Biochemist: The target is a DUF2922 domain-containing protein from Candidatus Epulonipiscium sp: MDTNKVLEMIFVADDGGKITISVPSPKEGLTDQEVDAVMDGIIEANIFSNNHGSLVEKSGARKVTKTIEEITLQ

The starting antibody Fv, numbered sequentially along each chain, is: VH: QVQLVQSGAEVKKPGSSVKVSCKASGGTFSHYAISWVRQAPGQGLEWMGGIIPTSGTTNYAQKFQGRVTITADESTSTAYMELSSLRSEDTAVYYCARALPGIDLMLFWGQGTLVTVSS VL: DIQMTQSPSSLSASVGDRVTITCRASQSIEEYLNWYQQKPGKAPKLLIYAASQLISGVPSRFSGSGSGTDFTLTISSLQPEDFATYYCQQTYDDIWTFGQGTKVEIK

Modelled complex:
Amino acid sequence: MDTNKVLEMIFVADDGGKITISVPSPKEGLTDQEVDAVMDGIIEANIFSNNHGSLVEKSGARKVTKTIEEITLQ
Amino acid sequence: QVQLVQSGAEVKKPGSSVKVSCKASGGTFSHYAISWVRQAPGQGLEWMGGIIPTSGTTNYAQKFQGRVTITADESTSTAYMELSSLRSEDTAVYYCARALPGIDLMLFWGQGTLVTVSS
Amino acid sequence: DIQMTQSPSSLSASVGDRVTITCRASQSIEEYLNWYQQKPGKAPKLLIYAASQLISGVPSRFSGSGSGTDFTLTISSLQPEDFATYYCQQTYDDIWTFGQGTKVEIK
């Protein structure tokens, strides 16, 4: 069984589009408050701007866990 | 926009200490950790240590443990790095950098401060 | 402290070449590895985080791979602006460390 965890941080850009910044294998114990602060920092940093303009607003965040269980075939 | 401005170049004698400042503007000071990285002429990057301003928690690379002190002043949005017992091999450009704690991305770097240690 | 060893220490390449730089950790650091580009007289610039995730605005010719102890930065078709020194950095523990750097020069 293979388990993959990703932190997805979702923002609204200048053009109204949504941009997701993903961090695979987020450290254990990362709190909601810490994620909230990181997202504020990402907006302030303006380092992820591109052809959609700057990130201007937090839209949401989630931790996504994917588990893959292989089926053995004969 | 987040910017980091460091204090000016310094010339120091062996055995003395240096204290470099790093003033952050833009953004919220408490959203970032501050790291110090040095680079001797023609050499690679060397992480010295860092501080989380809200808790005051510091971590220092083993090489600098006992000689480096990193502090932060939230009221002035300024971080400091003090290196004592200077030797000629401490001649380097010293950078401060702001990192997003928790995900550990060093996003913003100061312009660098040249510290020259000569007899 | 976790040691990070890059190879090669330097390389010469031509525009259009595929360039591969490796970074090896002294213990497993999972995927907690960043790549930086530094040009002379400038502060480093973050290119890749979490081993393989490109910072927005970084050209797609840059890619990163690896986990555990062995990591690779690849530039699929070298451009004039890519001549620089590249550093890996681990952030697995509370004491961060850089590799010694790989200088990419014009052939």

Structural biologist: Every structure and outcome here is computed, with no laboratory measurement behind it.

Biochemist: The first candidate has histidine in place of VL Tyr49, a framework residue that hydrogen-bonds to the target's Ser22 backbone. What is the predicted impact?

Structural biologist: Negative, and no reliable pose emerges. Histidine may be too short to substitute, so the starting design remains our template, the best so far.

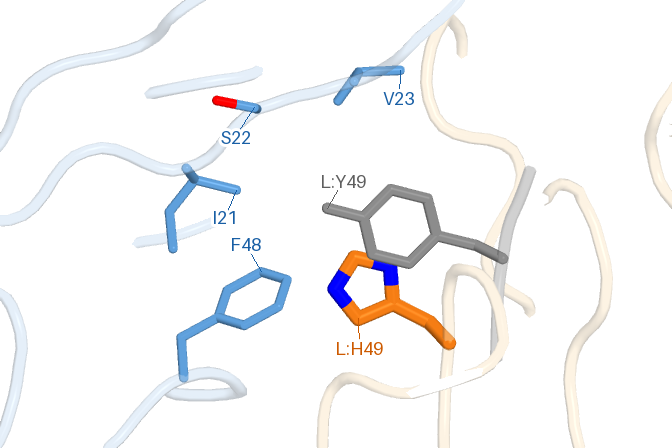
Histidine (orange) replaces VL Tyr49 (gray) near target Ser22 and Phe48 (blue). Dashes in these pictures mark polar contacts in a single prediction; the text follows the consensus of the predictions, so the two can differ.

Biochemist: How does asparagine fare in place of VH Leu100, which rests against target Gly41 and Ile42 from CDR-H3?

Structural biologist: Worse, with no dependable docking predicted. That helix surface probably wants a nonpolar partner.

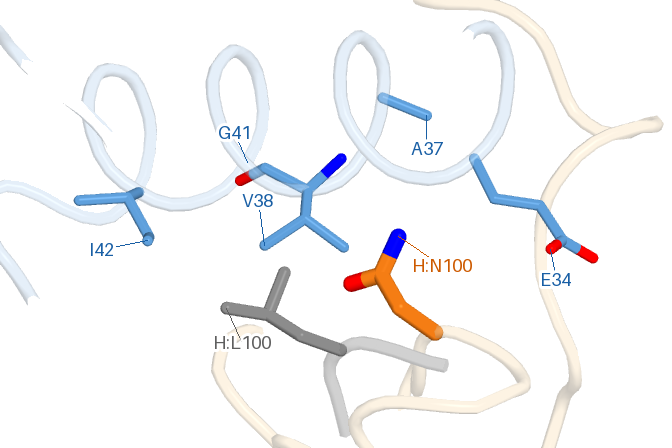
Asparagine replaces VH Leu100 near target Gly41 and Ile42.

Biochemist: VL Ser56, in CDR-L2, touches target Phe48. Does histidine there bind more tightly?

Structural biologist: No, about as tightly, by prediction. It also reaches target Ile19 and hydrogen-bonds to Asn50, without evident benefit.

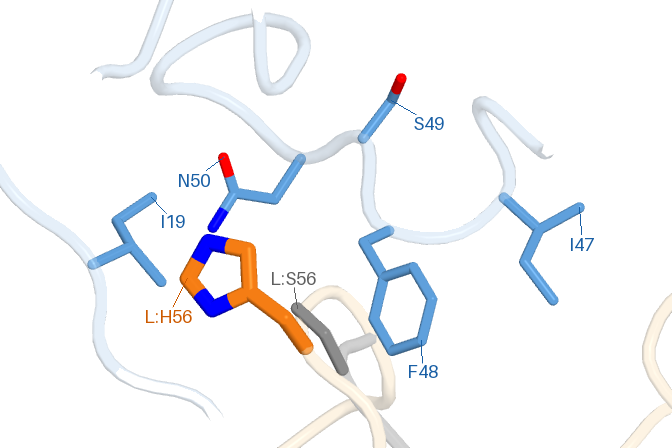
Histidine replaces VL Ser56 near target Ile19, Phe48 and Asn50.

Biochemist: Next come glutamate in place of VH Gly102, serine for VH Asp104, tryptophan for VH Phe108 and valine for VL Ala50. The originals respectively graze target Lys27 and Leu30, salt-bridge Lys27, touch Ala45 and touch Pro24. Does binding rise?

Structural biologist: No, predicted binding stays about flat. The glutamate meets target Leu30 and Val38 but nears negatively charged Glu34, and the salt bridge disappears. Gains and losses may cancel.

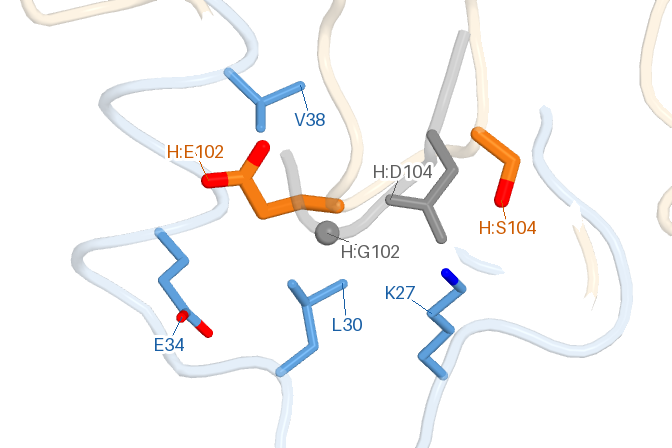
Glutamate replaces VH Gly102 and serine VH Asp104, near target Lys27, Leu30 and Glu34.

Biochemist: Now take aspartate in place of VL Glu30, arginine for VL Tyr32, threonine for VL Ala50 and arginine for VL Ser56. The first lacks steady contacts; the others meet target Ser25 and Lys27, Pro24, and Phe48, respectively. How does recognition change?

Structural biologist: It improves greatly in the prediction, giving a new template. VL Asp30 hydrogen-bonds to target Ser25, VL Arg32 to the Pro24 and Ser25 backbone, and VL Thr50 stays against Pro24. VL Arg56 lies along target Ile47 to Ser49, bonding to Asn46, Ser54 and the Ile47 backbone. This candidate alone cannot apportion the credit.

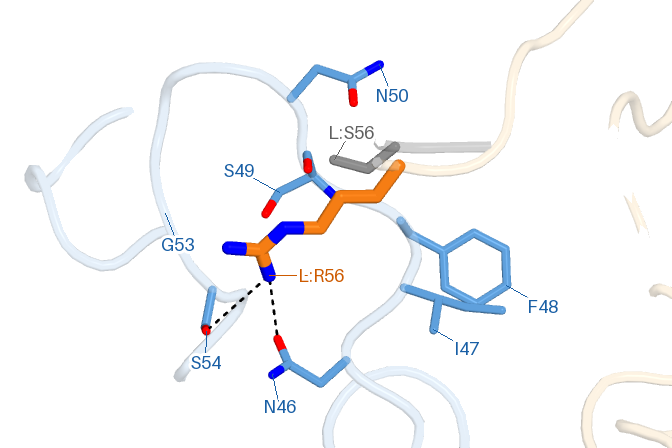
Arginine replaces VL Ser56 near target Asn46, Ile47 and Ser54, with the old binder laid onto the new pose.

Biochemist: What impact has tryptophan in place of VL Glu31, which touches target Pro24 from CDR-L1?

Structural biologist: Negative, the prediction says. Tryptophan touches the same proline, so the contacts leave this unexplained.

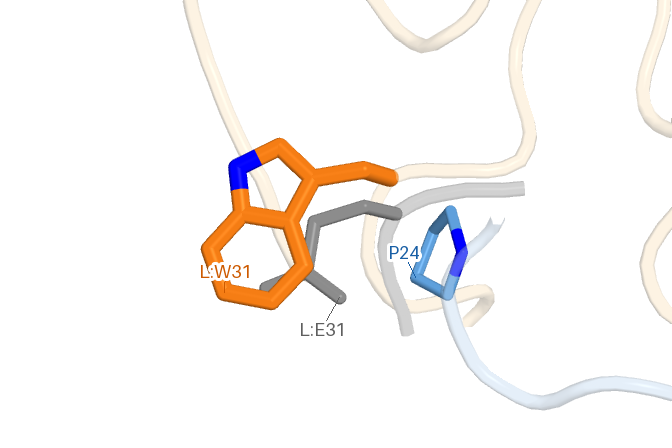
Tryptophan replaces VL Glu31 beside target Pro24.

Biochemist: Consider asparagine in place of VH His31, methionine for VH Leu100, phenylalanine for VH Leu105 and lysine for VL Tyr49. The histidine touches target Asp40 and Gly41, VH Leu100 touches Gly41, Ile42 and Phe48, and the other two touch Phe48. How does this fare?

Structural biologist: Far worse, with no trustworthy pose computed. Disturbing several neighbours of target Phe48 may be responsible, but no single swap can be blamed.

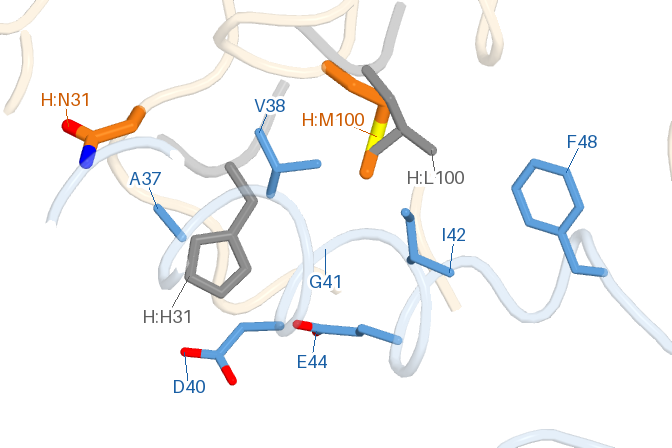
Methionine replaces VH Leu100 and asparagine VH His31, near target Asp40, Gly41 and Phe48.

Biochemist: Does glutamine alone in place of VH Leu100, against that same patch, bind more tightly?

Structural biologist: No, predicted binding is far weaker, and the placement is uncertain. Both amides lose here, suggesting that the patch disfavors polar groups.

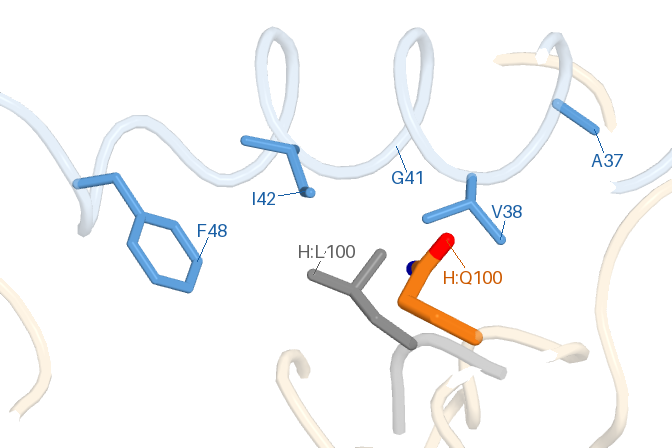
Glutamine replaces VH Leu100 near target Gly41, Ile42 and Phe48.

Biochemist: Does binding rise with serine back in place of VL Arg56, which spans target Asn46 to Ser49 and reaches Ser54?

Structural biologist: No, predicted binding falls steeply. Serine touches target Phe48 and bonds to the Ser49 backbone, but loses Asn46, Ile47 and Ser54. Arginine's reach therefore probably contributes to the earlier gain.

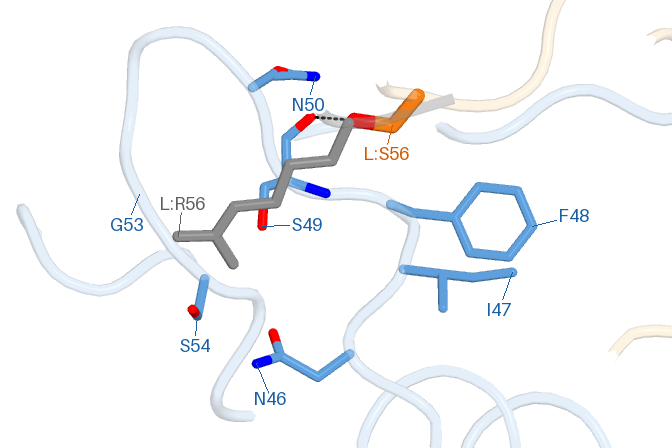
Serine replaces VL Arg56 near target Asn46, Phe48 and Ser49.

Biochemist: Next are phenylalanine in place of VH Ile103, alanine for VH Leu107, lysine for VL Arg32 and asparagine for VL Arg56. The originals meet, in order, target Val23 and Phe48, Ile47, Pro24 and Ser25, and the Asn46 loop. What happens to recognition?

Structural biologist: It is predicted to worsen. Phenylalanine gains neighbours, including target Met9 and Ile21, but alanine only skims Ile47, lysine loses Pro24, and asparagine loses Asn46 and Ser54. Together, the losses may outweigh the gain.

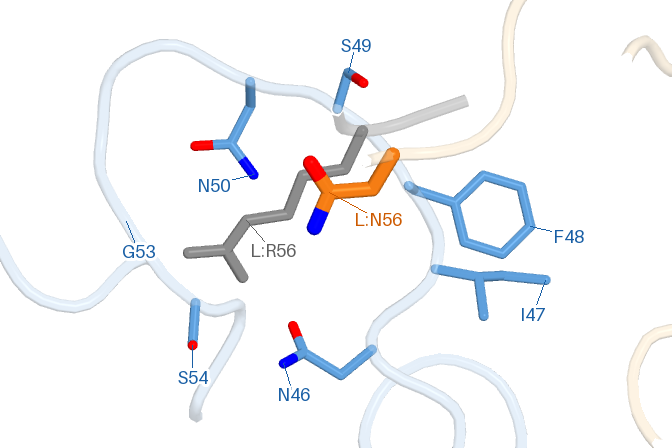
Asparagine replaces VL Arg56 near target Asn46, Ile47 and Ser49.

Biochemist: What is the impact of valine alone in place of VH Ile103, against target Val23 and Phe48?

Structural biologist: Strongly negative, as modelled. Valine keeps target Val23 and picks up Val38, but loses Phe48. One carbon fewer probably leaves this hydrophobic site underfilled.

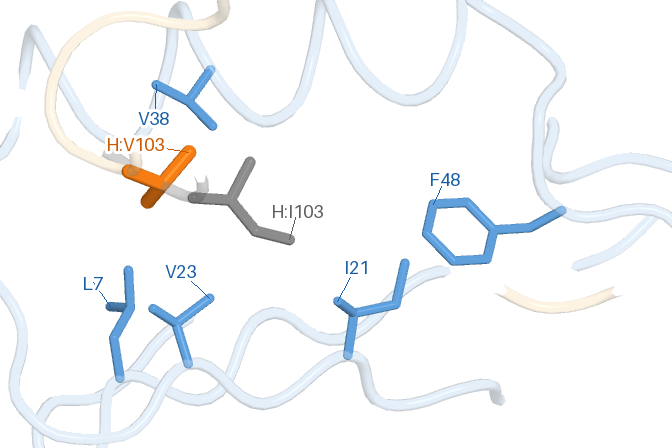
Valine replaces VH Ile103 near target Val23, Val38 and Phe48.

Biochemist: How does isoleucine fare in place of VL Thr50, which touches target Pro24?

Structural biologist: Better in the prediction, so it becomes the template. Isoleucine covers target Val23 as well as Pro24, and hydrocarbon plausibly suits both better than a hydroxyl does.

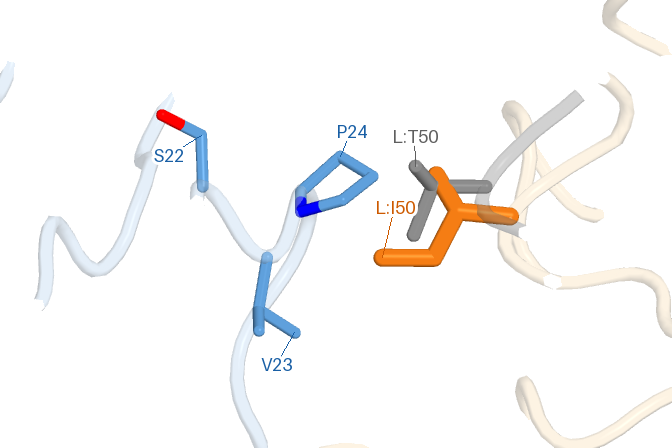
Isoleucine replaces VL Thr50 beside target Val23 and Pro24.

Biochemist: VH Pro101 only brushes target Val38. Does leucine there bind more tightly?

Structural biologist: No, less tightly, by prediction. Leucine gets no better hold on that valine. Proline's rigid ring may help shape CDR-H3.

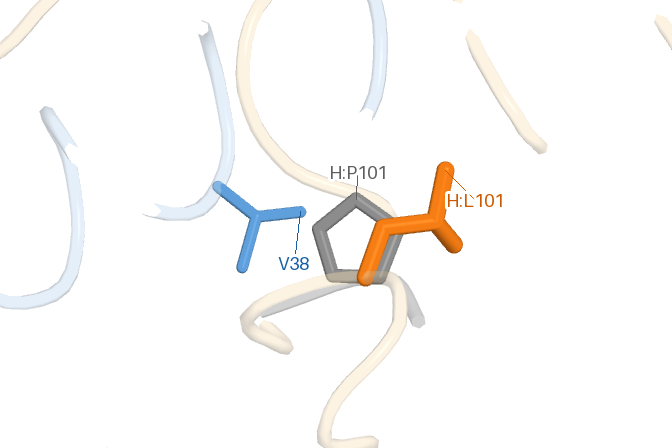
Leucine replaces VH Pro101 near target Val38.

Biochemist: Does binding rise with arginine in place of VL Thr91, in CDR-L3, whose backbone hydrogen-bonds to target Lys27?

Structural biologist: No, computed binding drops sharply. That bond goes, as does the one from VL Asp93 to the same lysine. A bulky positive side chain probably crowds or repels it.

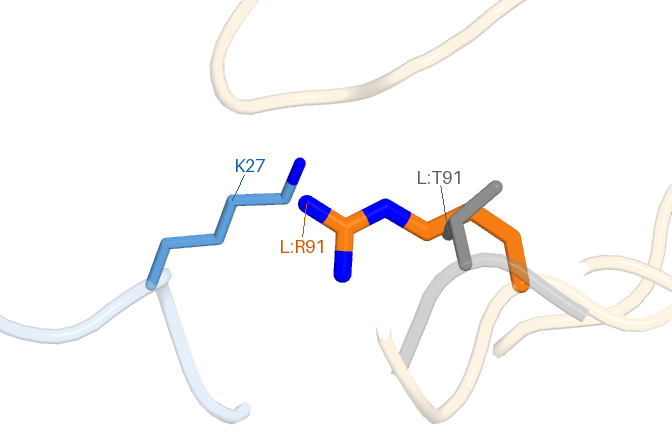
Arginine replaces VL Thr91 near target Lys27.

Biochemist: VH Tyr32, in CDR-H1, hydrogen-bonds to target Glu44. How does aspartate there alter recognition?

Structural biologist: Predicted recognition worsens greatly. Aspartate makes no lasting contact, presumably being too short and sharing the glutamate's charge.

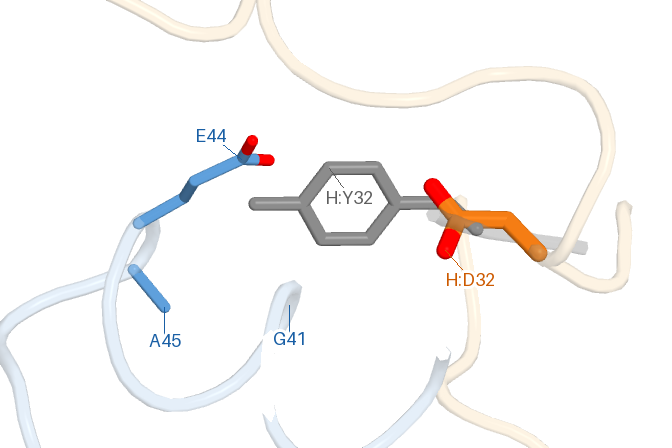
Aspartate replaces VH Tyr32 near target Glu44.

Biochemist: What impact has isoleucine in place of VH Gly102, which skims target Val23 and Leu30?

Structural biologist: Positive, the prediction says, and this becomes the template. Isoleucine nestles against target Leu30, Glu34, Val35 and Val38. It seems to fill a largely nonpolar space without the charge that glutamate brings.

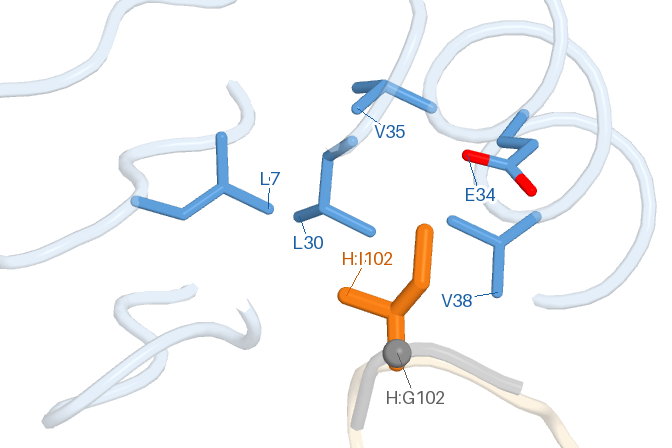
Isoleucine replaces VH Gly102 among target Leu30, Glu34, Val35 and Val38.

Biochemist: Take isoleucine in place of VH Pro101, glycine for VH Ile102, alanine for VL Ile50 and serine for VL Arg56. The originals touch, respectively, target Val38, the Leu30 patch, Val23 and Pro24, and Asn46 and Ile47. How does this fare?

Structural biologist: Far worse, as modelled. Both VH positions now merely graze the target, alanine loses Val23, and serine shifts to Phe48 and Ser49. Undoing several gains probably contributes, and the proline swap cannot be judged separately.

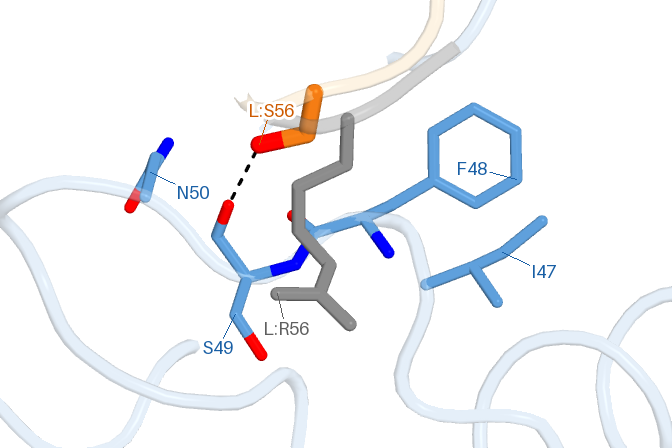
Serine replaces VL Arg56 near target Ile47, Phe48 and Ser49, with the old binder laid onto the new pose.

Biochemist: Does arginine in place of VH Leu107, which leans on target Ile47, bind more tightly?

Structural biologist: No, predicted binding is weaker, although arginine keeps that contact and bonds to the target's Ala45 backbone. Placing a charge against isoleucine may cost more than the bond returns.

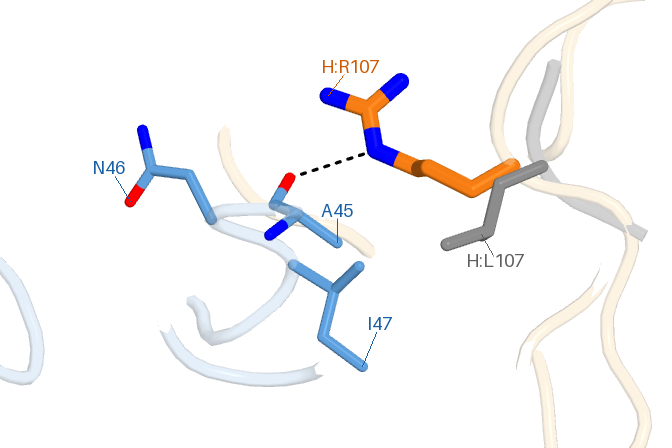
Arginine replaces VH Leu107 near target Ala45 and Ile47.

Biochemist: Which design is best overall?

Structural biologist: The template with VH Ile102 and VL Asp30, Arg32, Ile50 and Arg56. It has a confidently modelled interface and far better predicted binding than the start: VH: QVQLVQSGAEVKKPGSSVKVSCKASGGTFSHYAISWVRQAPGQGLEWMGGIIPTSGTTNYAQKFQGRVTITADESTSTAYMELSSLRSEDTAVYYCARALPIIDLMLFWGQGTLVTVSS VL: DIQMTQSPSSLSASVGDRVTITCRASQSIDERLNWYQQKPGKAPKLLIYIASQLIRGVPSRFSGSGSGTDFTLTISSLQPEDFATYYCQQTYDDIWTFGQGTKVEIK

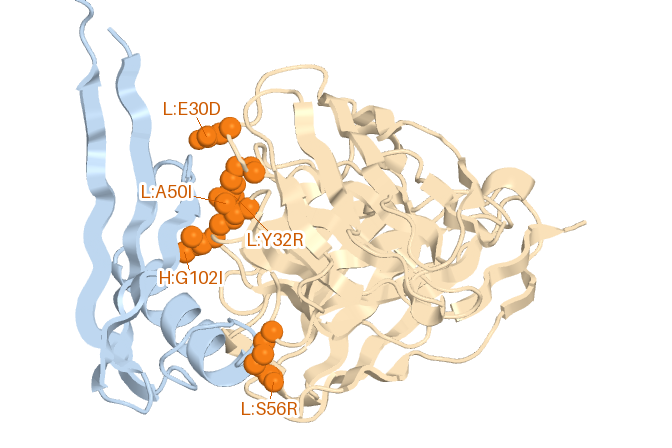
The final complex shows the target in pale blue, the binder in pale orange and the changed side chains as orange spheres.

Biochemist: So what does this target want from a binder?

Structural biologist: The predictions favor nonpolar side chains that fill its hydrophobic face: VH Leu100, Ile102 and Ile103 against target Leu30, Val38, Ile42 and Phe48, VH Leu107 against Ile47, and VL Ile50 over Val23 and Pro24. They also favor keeping VH Pro101, VL Glu31 and VL Tyr49.

Around that core, they favor VL Arg56 along the target's Asn46 loop, VH Tyr32 bonding to Glu44, and VL Thr91 beside Lys27. VL Asp30 and Arg32 meet target Pro24 and Ser25, though neither swap is tested alone.

They disfavor polar or charged groups in the core, shorter side chains at VH position 103 or VL position 56, and like charges at VH position 32, facing target Glu44, or VL position 91, facing Lys27. Extra contacts alone do not guarantee a predicted gain.